# Side-chain replacements in a minibinder against a TP901-1 family phage major tail protein

## The starting design

The starting design was a 76-residue, three-helix minibinder modelled against a TP901-1 family phage major tail protein from Alphaproteobacteria, or possibly one domain of it. All structures and binding effects described here were computed, not measured.

Target sequence: MTAESGAGFLLKAGDGSSPENYTTLAGLRSTSMTVNAGSVDITHKGSGGWRELLGRAGVRSLSVSAAGVFMDASAETRVRQNALDGRLASYQLVFANGDSFEGRFLVTALAYAGDHDGERSYTVQLESSGPVAFSAGTTP

Starting binder sequence: SRRAWLNPDAFTAEAFEEFMREVADSDDEEVKRLYRRYRELLREARRTGDEDAIFAASEVLSDMFDAMAELLAREQ

Structure prediction before any mutation:
Amino acid sequence: MTAESGAGFLLKAGDGSSPENYTTLAGLRSTSMTVNAGSVDITHKGSGGWRELLGRAGVRSLSVSAAGVFMDASAETRVRQNALDGRLASYQLVFANGDSFEGRFLVTALAYAGDHDGERSYTVQLESSGPVAFSAGTTP
Amino acid sequence: SRRAWLNPDAFTAEAFEEFMREVADSDDEEVKRLYRRYRELLREARRTGDEDAIFAASEVLSDMFDAMAELLAREQ
């Protein structure tokens, strides 16, 4: 199996308008992205010892771990404040191939990762709340 | 016994800081080249706001992870 390089992406935050206007806050590398899906077990005596699950019944979410840098101090402050306030906000995660995920996320961790030669880096954890819309990259 | 930054379940700001320090201190020529390019792209991206430079820096960061992981595998 050939492993792909980790995917770089942009973290963009929505301004709350309708439709949303997104501004790039950070350039990050996803270190993990997990689609979580719960299950509802409907196993019964007629199942013959095998687990049976109810389709489309589980709770779904997206968890993202990433590392990188903020575009400027204003962007850093915005994300830090969202984390401190426990504030659910609109974000768009845009990957280099044009794929994107859009939805409401909670910043569940933001940490200074240190730097060398004056370049400060951060790690961020995001947990989705509500639907996450996926758009495949598009070429005209 | 292994670098925490290789394990997503153990990935923390401290693990990432360790990763960046190891990259900055590496004697490997490819890692050194990637680190210089990463810093150059970050400075340009922050100065200009150019999203293409941000994507490029993010991709080089990913390449640094891969290069460092390969070095560790060879040191087994």
């Amino acid at each position: 199996m050939t492993a792909e390089s980790g995917a770089g992406f942009l973290l963009k935050a929505g301004d709350g308008s309708s439709p949303e206007n997104y501004t790039t806050l950070a350039g990050l590398r996803s270190t993990s992205m997990t689609v979580n899906a719960g299950s509802v077990d409907i196993t019964h005596k007629g199942s013959g010892g095998w687990r049976e699950l109810l389709g489309r019944a589980g709770v779904r979410s997206l968890s993202v771990s990433a590392a990188g840098v903020f575009m400027d101090a204003s962007a850093e402050t915005r994300v830090r404040q969202n984390a401190l306030d426990g504030r659910l906000a609109s974000y768009q995660l845009v990957f280099a191939n044009g794929d994107s995920f859009e939805g409401r996320f909670l910043v569940t961790a933001l940490a200074y990762a240190g730097d060398h030669d004056g370049e400060r880096s951060y790690t961020v954890q995001l947990e989705s709340s509500g639907p996450v819309a996926f758009s495949a990259g598009t070429t005209p | 016994s292994r670098r925490a930054w290789l394990n997503p379940d153990a990935f923390t700001a401290e693990a990432f800081e360790e990763f960046m320090r190891e990259v900055a201190d590496s004697d490997d020529e490819e890692v050194k080249r990637l680190y210089r390019r990463y810093r150059e792209l970050l400075r340009e991206a922050r100065r200009t706001g150019d999203e293409d430079a941000i994507f490029a820096a993010s991709e080089v960061l990913s390449d640094m992870f891969d290069a460092m992981a390969e070095l560790l595998a060879r040191e087994q």

The binder lay across the target's strands and adjoining loops. Phe11, in a binder loop, touched target Thr31 and Ala67, and helix 1 covered the area around target Ala113. From helix 2, Arg39 formed a salt bridge with target Asp117. Along helix 3, Glu51 paired with target Lys12, Phe55 occupied a hydrophobic patch around target Phe9 and Leu10, and Leu61 and Phe65 flanked target Arg29.

Each design was made from, and compared with, the best one up to that point, called the baseline.

## Phe65Tyr

With Phe65Tyr in helix 3, the design ranked better and became the baseline. The ring lay against target Arg29 both before and after, and the added hydroxyl showed no hydrogen bond to the target. The benefit may have come from small adjustments elsewhere, as binder Tyr38 and Ser58 gained contact with target Leu28.

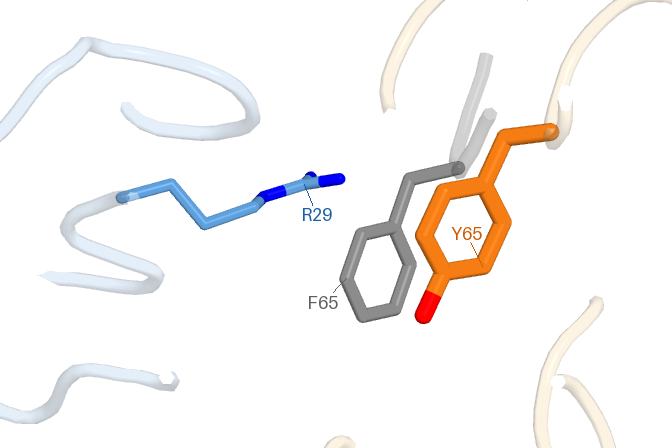
Phe65Tyr beside target Arg29, with the old side chain in gray, the new one in orange and target residues in blue. In every panel, a dashed line is a polar contact in that particular model; the discussion ignores those that don't recur across predictions.

## Leu42Phe

The helix 2 replacement Leu42Phe was predicted to be highly damaging and was discarded. Leucine had rested against target Val69, whereas the variant could not be placed reliably on the target. A larger, rigid ring probably did not fit the space beside this target loop.

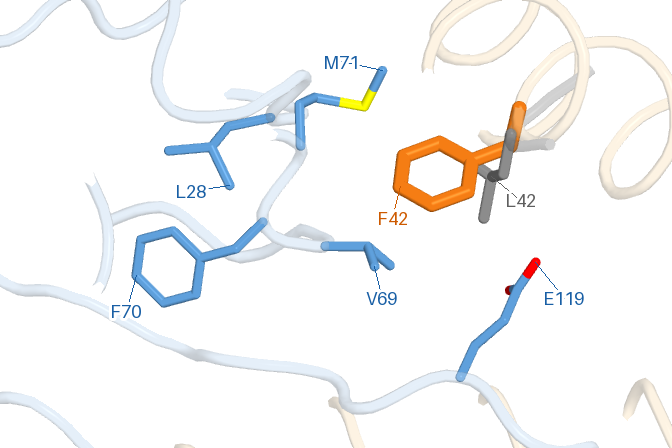
Leu42Phe with target Leu28, Val69, Phe70, Met71 and Glu119.

## Glu17Arg, Arg39Gln and Leu61Val

Glu17Arg, Arg39Gln and Leu61Val together underperformed in silico and were not kept. In helix 1, Arg17 touched target Ala113 as glutamate had. Neutral Gln39 hydrogen-bonded to target Asp117 but could not preserve the salt bridge, and the shorter Val61 retained target Arg29 while losing Leu28. Either loss could have contributed.

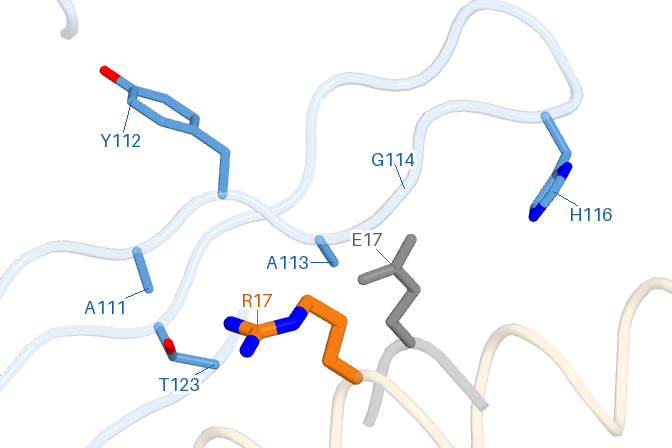
Glu17Arg near target Ala111, Tyr112, Ala113, Gly114 and His116.

## Arg46Lys, Leu61Lys and Ser62Glu

The design combining Arg46Lys, Leu61Lys and Ser62Glu came out far behind in the prediction and was dropped. Its binding position was unresolved. Arg46, in helix 2, had hydrogen-bonded to the backbone of target Phe70 and paired with Glu119, a dual role that lysine might fill poorly. Lys61 would also have placed a positive charge beside target Arg29, which Ser62 had only grazed. The individual effects were not separated.

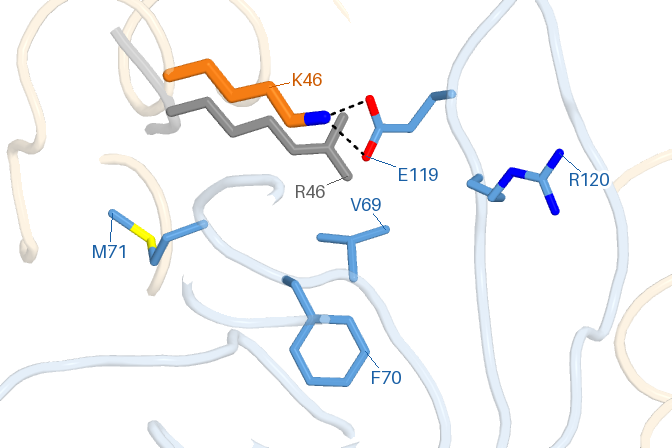
Arg46Lys among target Val69, Phe70, Met71, Glu119 and Arg120.

## Pro8Leu and Ala45Lys

Pro8Leu with Ala45Lys ranked far worse, leaving the baseline unchanged. No dependable complex emerged, and the earlier contacts explained little: Pro8, in a loop, had no persistent target partner, and Ala45, in helix 2, only brushed target Met71. A loosened loop or a charge beside that methionine were possible causes.

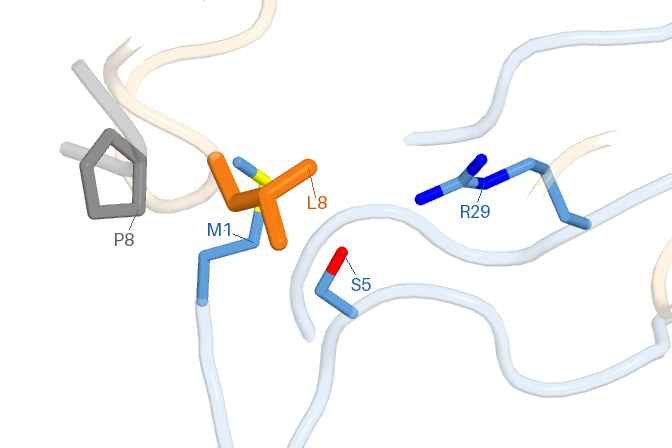
Pro8Leu, with the variant laid onto the earlier design's pose, near target Met1, Ser5 and Arg29.

## Tyr38Leu

Tyr38Leu, in helix 2, was predicted to destabilize the complex and was set aside. The tyrosine had reached target Leu28, but leucine made no lasting contact with the target. The smaller side chain may have left a gap at the interface or supported the binder's own helices less well.

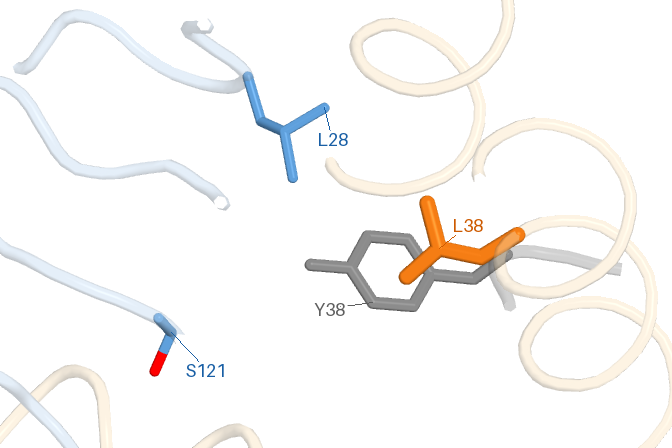
Tyr38Leu with target Leu28 and Ser121.

## Leu61Glu

The Leu61Glu design outperformed the baseline in silico and replaced it. Leucine had made nonpolar contact with target Leu28 and Arg29, whereas glutamate formed a salt bridge with Arg29. Charge pairing apparently suited this site, since the design improved even though binder Tyr38 lost its contact with target Leu28 and binder Ser58 lost a hydrogen bond to the Leu28 backbone.

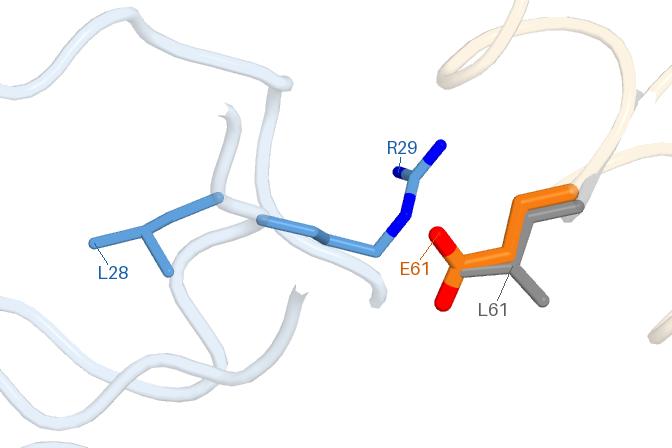
Leu61Glu beside target Leu28 and Arg29.

## Ser58Gly

Ser58Gly was predicted to destabilize the complex severely and was not adopted. From helix 3, serine had hydrogen-bonded to target Arg29, while glycine only skimmed Leu28 and Arg29. Removing the hydroxyl probably cost a close polar contact, and glycine may also have weakened the helix through its greater flexibility.

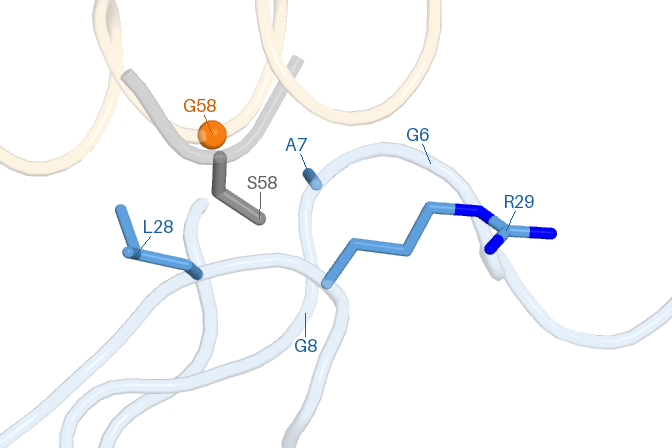
Ser58Gly with target Gly6, Ala7, Gly8, Leu28 and Arg29.

## Arg39Tyr

Replacing Arg39 with tyrosine (Arg39Tyr) gave a design that ranked worse, so arginine stayed. The ring lay against target His116, Asp117 and Glu119, but the salt bridge and backbone hydrogen bond from this position to Asp117 disappeared. Binder Tyr35 and Arg43 picked up interactions with Asp117, apparently without compensating in full. This acidic part of the target seemed to prefer a positive charge at position 39.

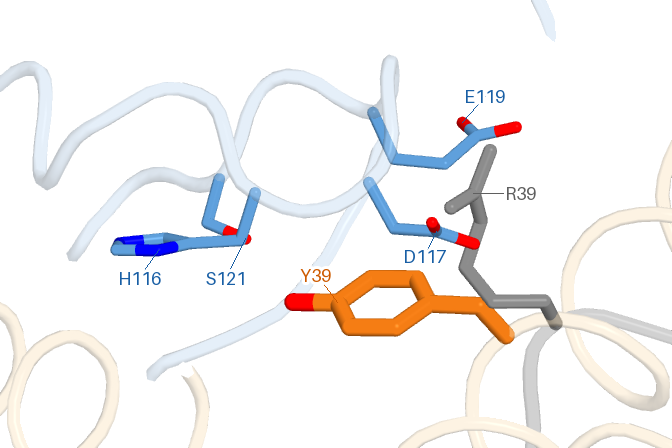
Arg39Tyr near target His116, Asp117, Glu119 and Ser121.

## Leu6Phe, Arg39Gly and Glu51Asp

In combination, Leu6Phe, Arg39Gly and Glu51Asp were predicted to be very damaging and were rejected. The model found no convincing placement for the binder. Leu6, in a loop, had made no regular target contact, but Gly39 removed the side chain that paired with target Asp117. The shorter Asp51 may also have fallen short of target Lys12 and Thr24, the polar partners of Glu51. No single cause could be assigned.

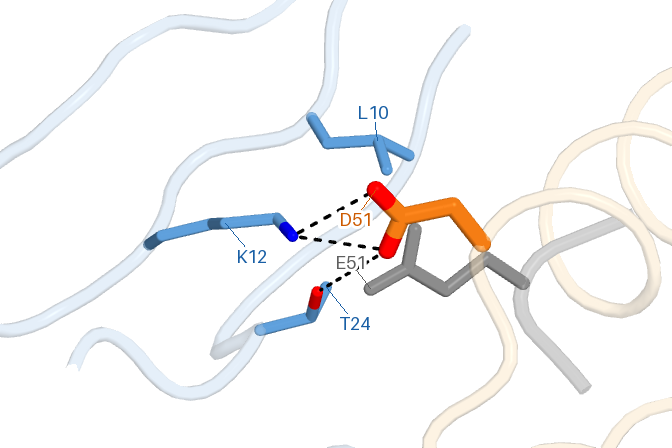
Glu51Asp with target Leu10, Lys12 and Thr24.

## Trp5Tyr, Glu17Met and Glu61Tyr

Trp5Tyr, Glu17Met and Glu61Tyr came out behind in the prediction, and the baseline stood. Loop position 5 had no consistent target contact in either form. Met17 kept target Ala113 and exchanged His116 for Tyr112. Tyr61 lay against target Arg29 without the salt bridge, a plausible but unisolated reason for the decline.

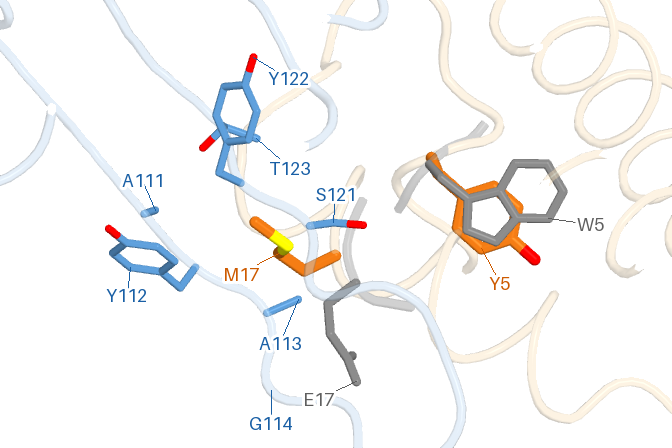
Glu17Met and Trp5Tyr, with target residues including Tyr112, Ala113, Gly114 and Thr123.

## Phe11Asn and Phe55Leu

With Phe11Asn and Phe55Leu, the design ranked far better and became the baseline. Phenylalanine at position 11 had offered only nonpolar contact, whereas asparagine hydrogen-bonded to target Thr31 and touched Ser65, a reasonable match for these hydroxyl-bearing residues. Leu55 kept target Phe9, Leu10 and Ala96 but gave up Val94 and Phe95.

The binder also shifted, with its Ala13 gaining target Ala111 and its Glu17 gaining target Gly114. Smaller side chains may have allowed a closer fit, although neither replacement was tested alone.

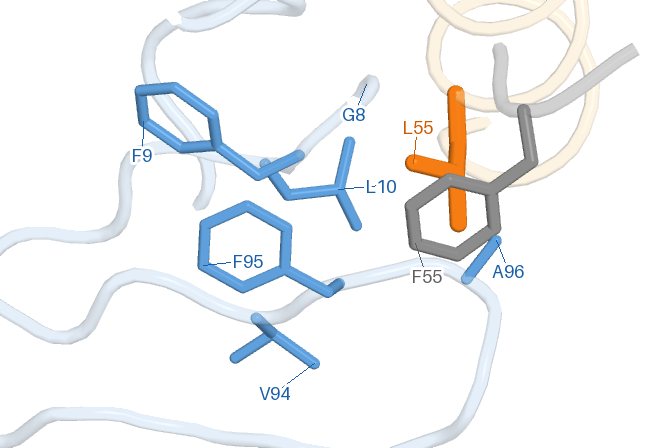
Phe55Leu at target Gly8, Phe9, Leu10, Val94, Phe95 and Ala96.

## Glu51Met, Ile54Val and Leu55Met

The helix 3 set of Glu51Met, Ile54Val and Leu55Met underperformed by a wide margin in silico and was abandoned. How the variant sat on the target was uncertain. Met51 could supply neither the salt bridge to target Lys12 nor the same hydrogen bond to Thr24. Val54 shortened a side chain that had touched target Gly27, Val69 and Met71, and Met55 put a more flexible one at the Phe9 and Leu10 patch. Any of these could have mattered.

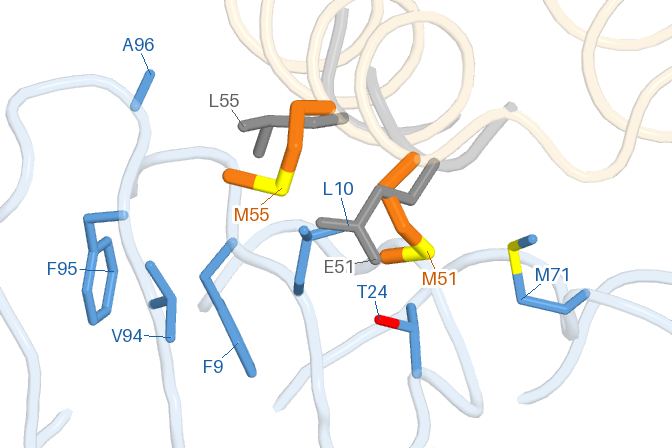
Leu55Met and Glu51Met, with the variant laid onto the earlier design's pose, near target Phe9, Leu10, Thr24 and Ala96.

## Ala13Pro and Glu75Ala

Ala13Pro paired with Glu75Ala ranked far worse and was not carried forward. In helix 1, Pro13 retained target Ala111 and Ala113 and added Thr123. Position 75, near the end of helix 3, had no stable target contact with either side chain. These contacts did not account for so large a decline.

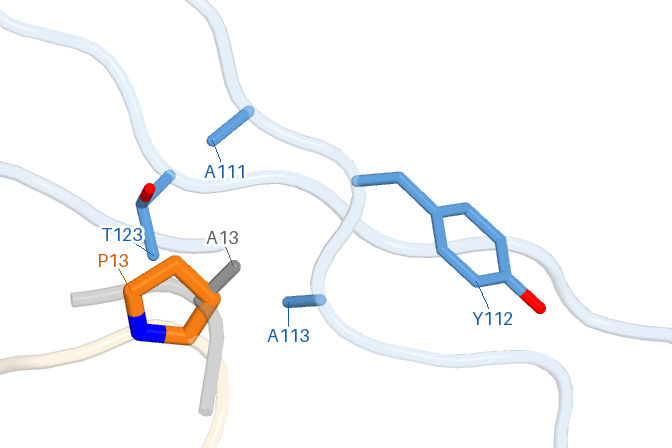
Ala13Pro with target Ala111, Tyr112, Ala113 and Thr123.

## Ala13Pro

On its own, Ala13Pro was predicted to be tolerated, ranking about level with the baseline, which was retained. Proline covered target Ala111 and Ala113 as alanine had. Binder Asn11 gained a hydrogen bond to the backbone of target Val124, while binder Glu61 lost its salt bridge. The preceding decline therefore probably arose from Glu75Ala or from the combination.

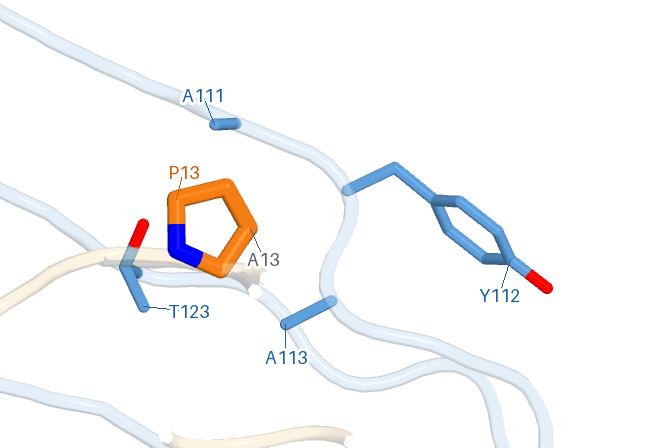
Ala13Pro as a single replacement, beside target Ala111, Tyr112, Ala113 and Thr123.

## Tyr35Arg

Tyr35Arg, in helix 2, left the ranking essentially unchanged and was not taken up. A hydrogen bond to target Asp117 became a salt bridge. Because binder Arg39 already paired with that aspartate, another positive charge here may have added little.

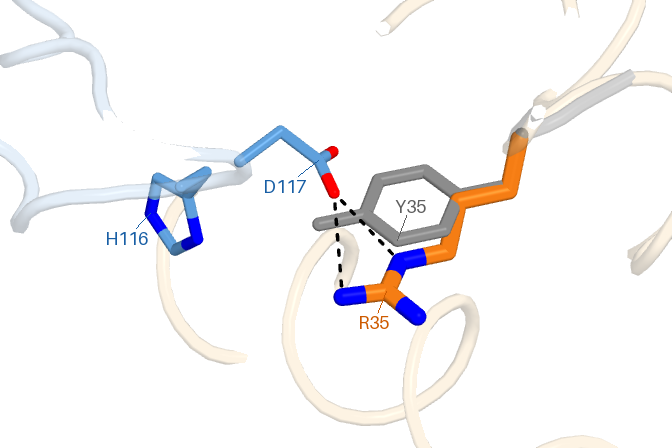
Tyr35Arg beside target His116 and Asp117.

## Ala45Leu, Ile54Leu and Glu59Val

Ala45Leu, Ile54Leu and Glu59Val were jointly predicted to be advantageous and formed the new baseline. Leu45 reached target Met71, which alanine had not consistently done. Leu54 kept target Gly27 and Met71 and traded Val69 for Leu10 and Ala26. In helix 3, Val59 lost glutamate's hydrogen bond to the backbone of target Gly8 and only lightly contacted Gly8 and Ala96.

Elsewhere, binder Leu42 gained target Val69, and binder Arg43 paired with target Asp117. Fuller hydrophobic coverage around Met71 and Leu10 was a plausible explanation, but the credit could not be divided.

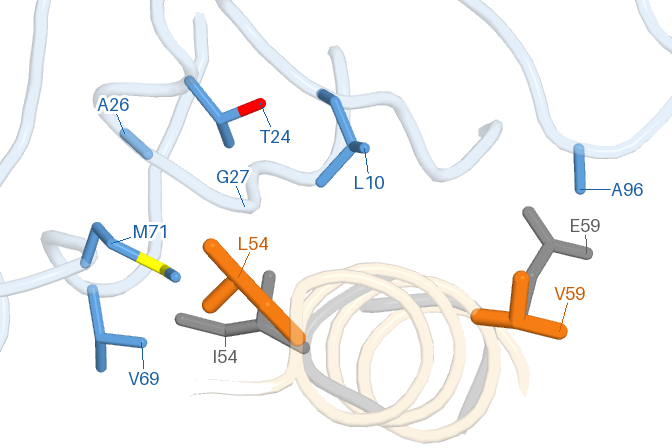
Ile54Leu and Glu59Val with target residues including Leu10, Ala26, Gly27, Met71 and Ala96.

## The final design

The best design overall carried Phe11Asn, Ala45Leu, Ile54Leu, Phe55Leu, Glu59Val, Leu61Glu and Phe65Tyr. It ranked far better than the starting design, and its interface was predicted with confidence.

Final binder sequence: SRRAWLNPDANTAEAFEEFMREVADSDDEEVKRLYRRYRELLRELRRTGDEDALLAASVVESDMYDAMAELLAREQ

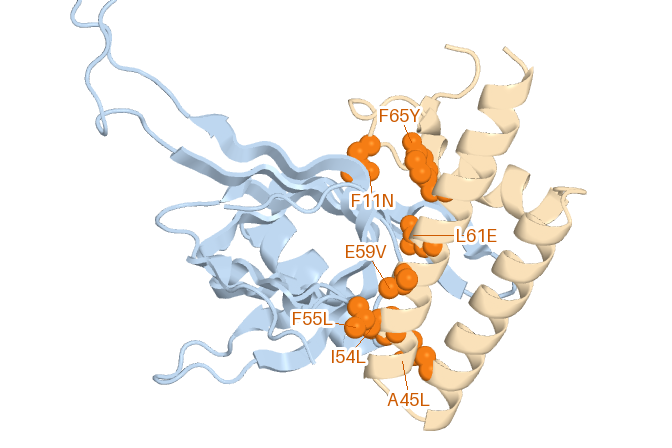
The whole final complex, with the target in pale blue, the binder in pale orange and side chains that differ from the start as orange spheres.

## What the predictions favored against this target

The predictions favored a hydrophobic center with matched charges around it. Binder leucines at positions 42, 45, 54 and 55 covered target Val69, Met71, Leu10 and Phe9. Binder Phe16 and a compact residue at 13, alanine or proline, covered the area around target Ala113.

The favored designs met target Asp117 with Arg39 and Arg43, target Glu119 and the Phe70 backbone with Arg46, and target Lys12 and Thr24 with Glu51. Target Arg29 was best served by Glu61 and Tyr65. Small polar side chains on the binder supplied hydrogen bonds, from Ser58 to the nearby target strands and from Asn11 to target Thr31.

Single replacements argued against phenylalanine at binder position 42, glycine at 58, leucine at 38 and tyrosine at 39. Changes to Arg46 or Glu51, and lysine at 45 or 61, appeared only in combinations that ranked far worse, so the predictions gave less direct grounds for avoiding them.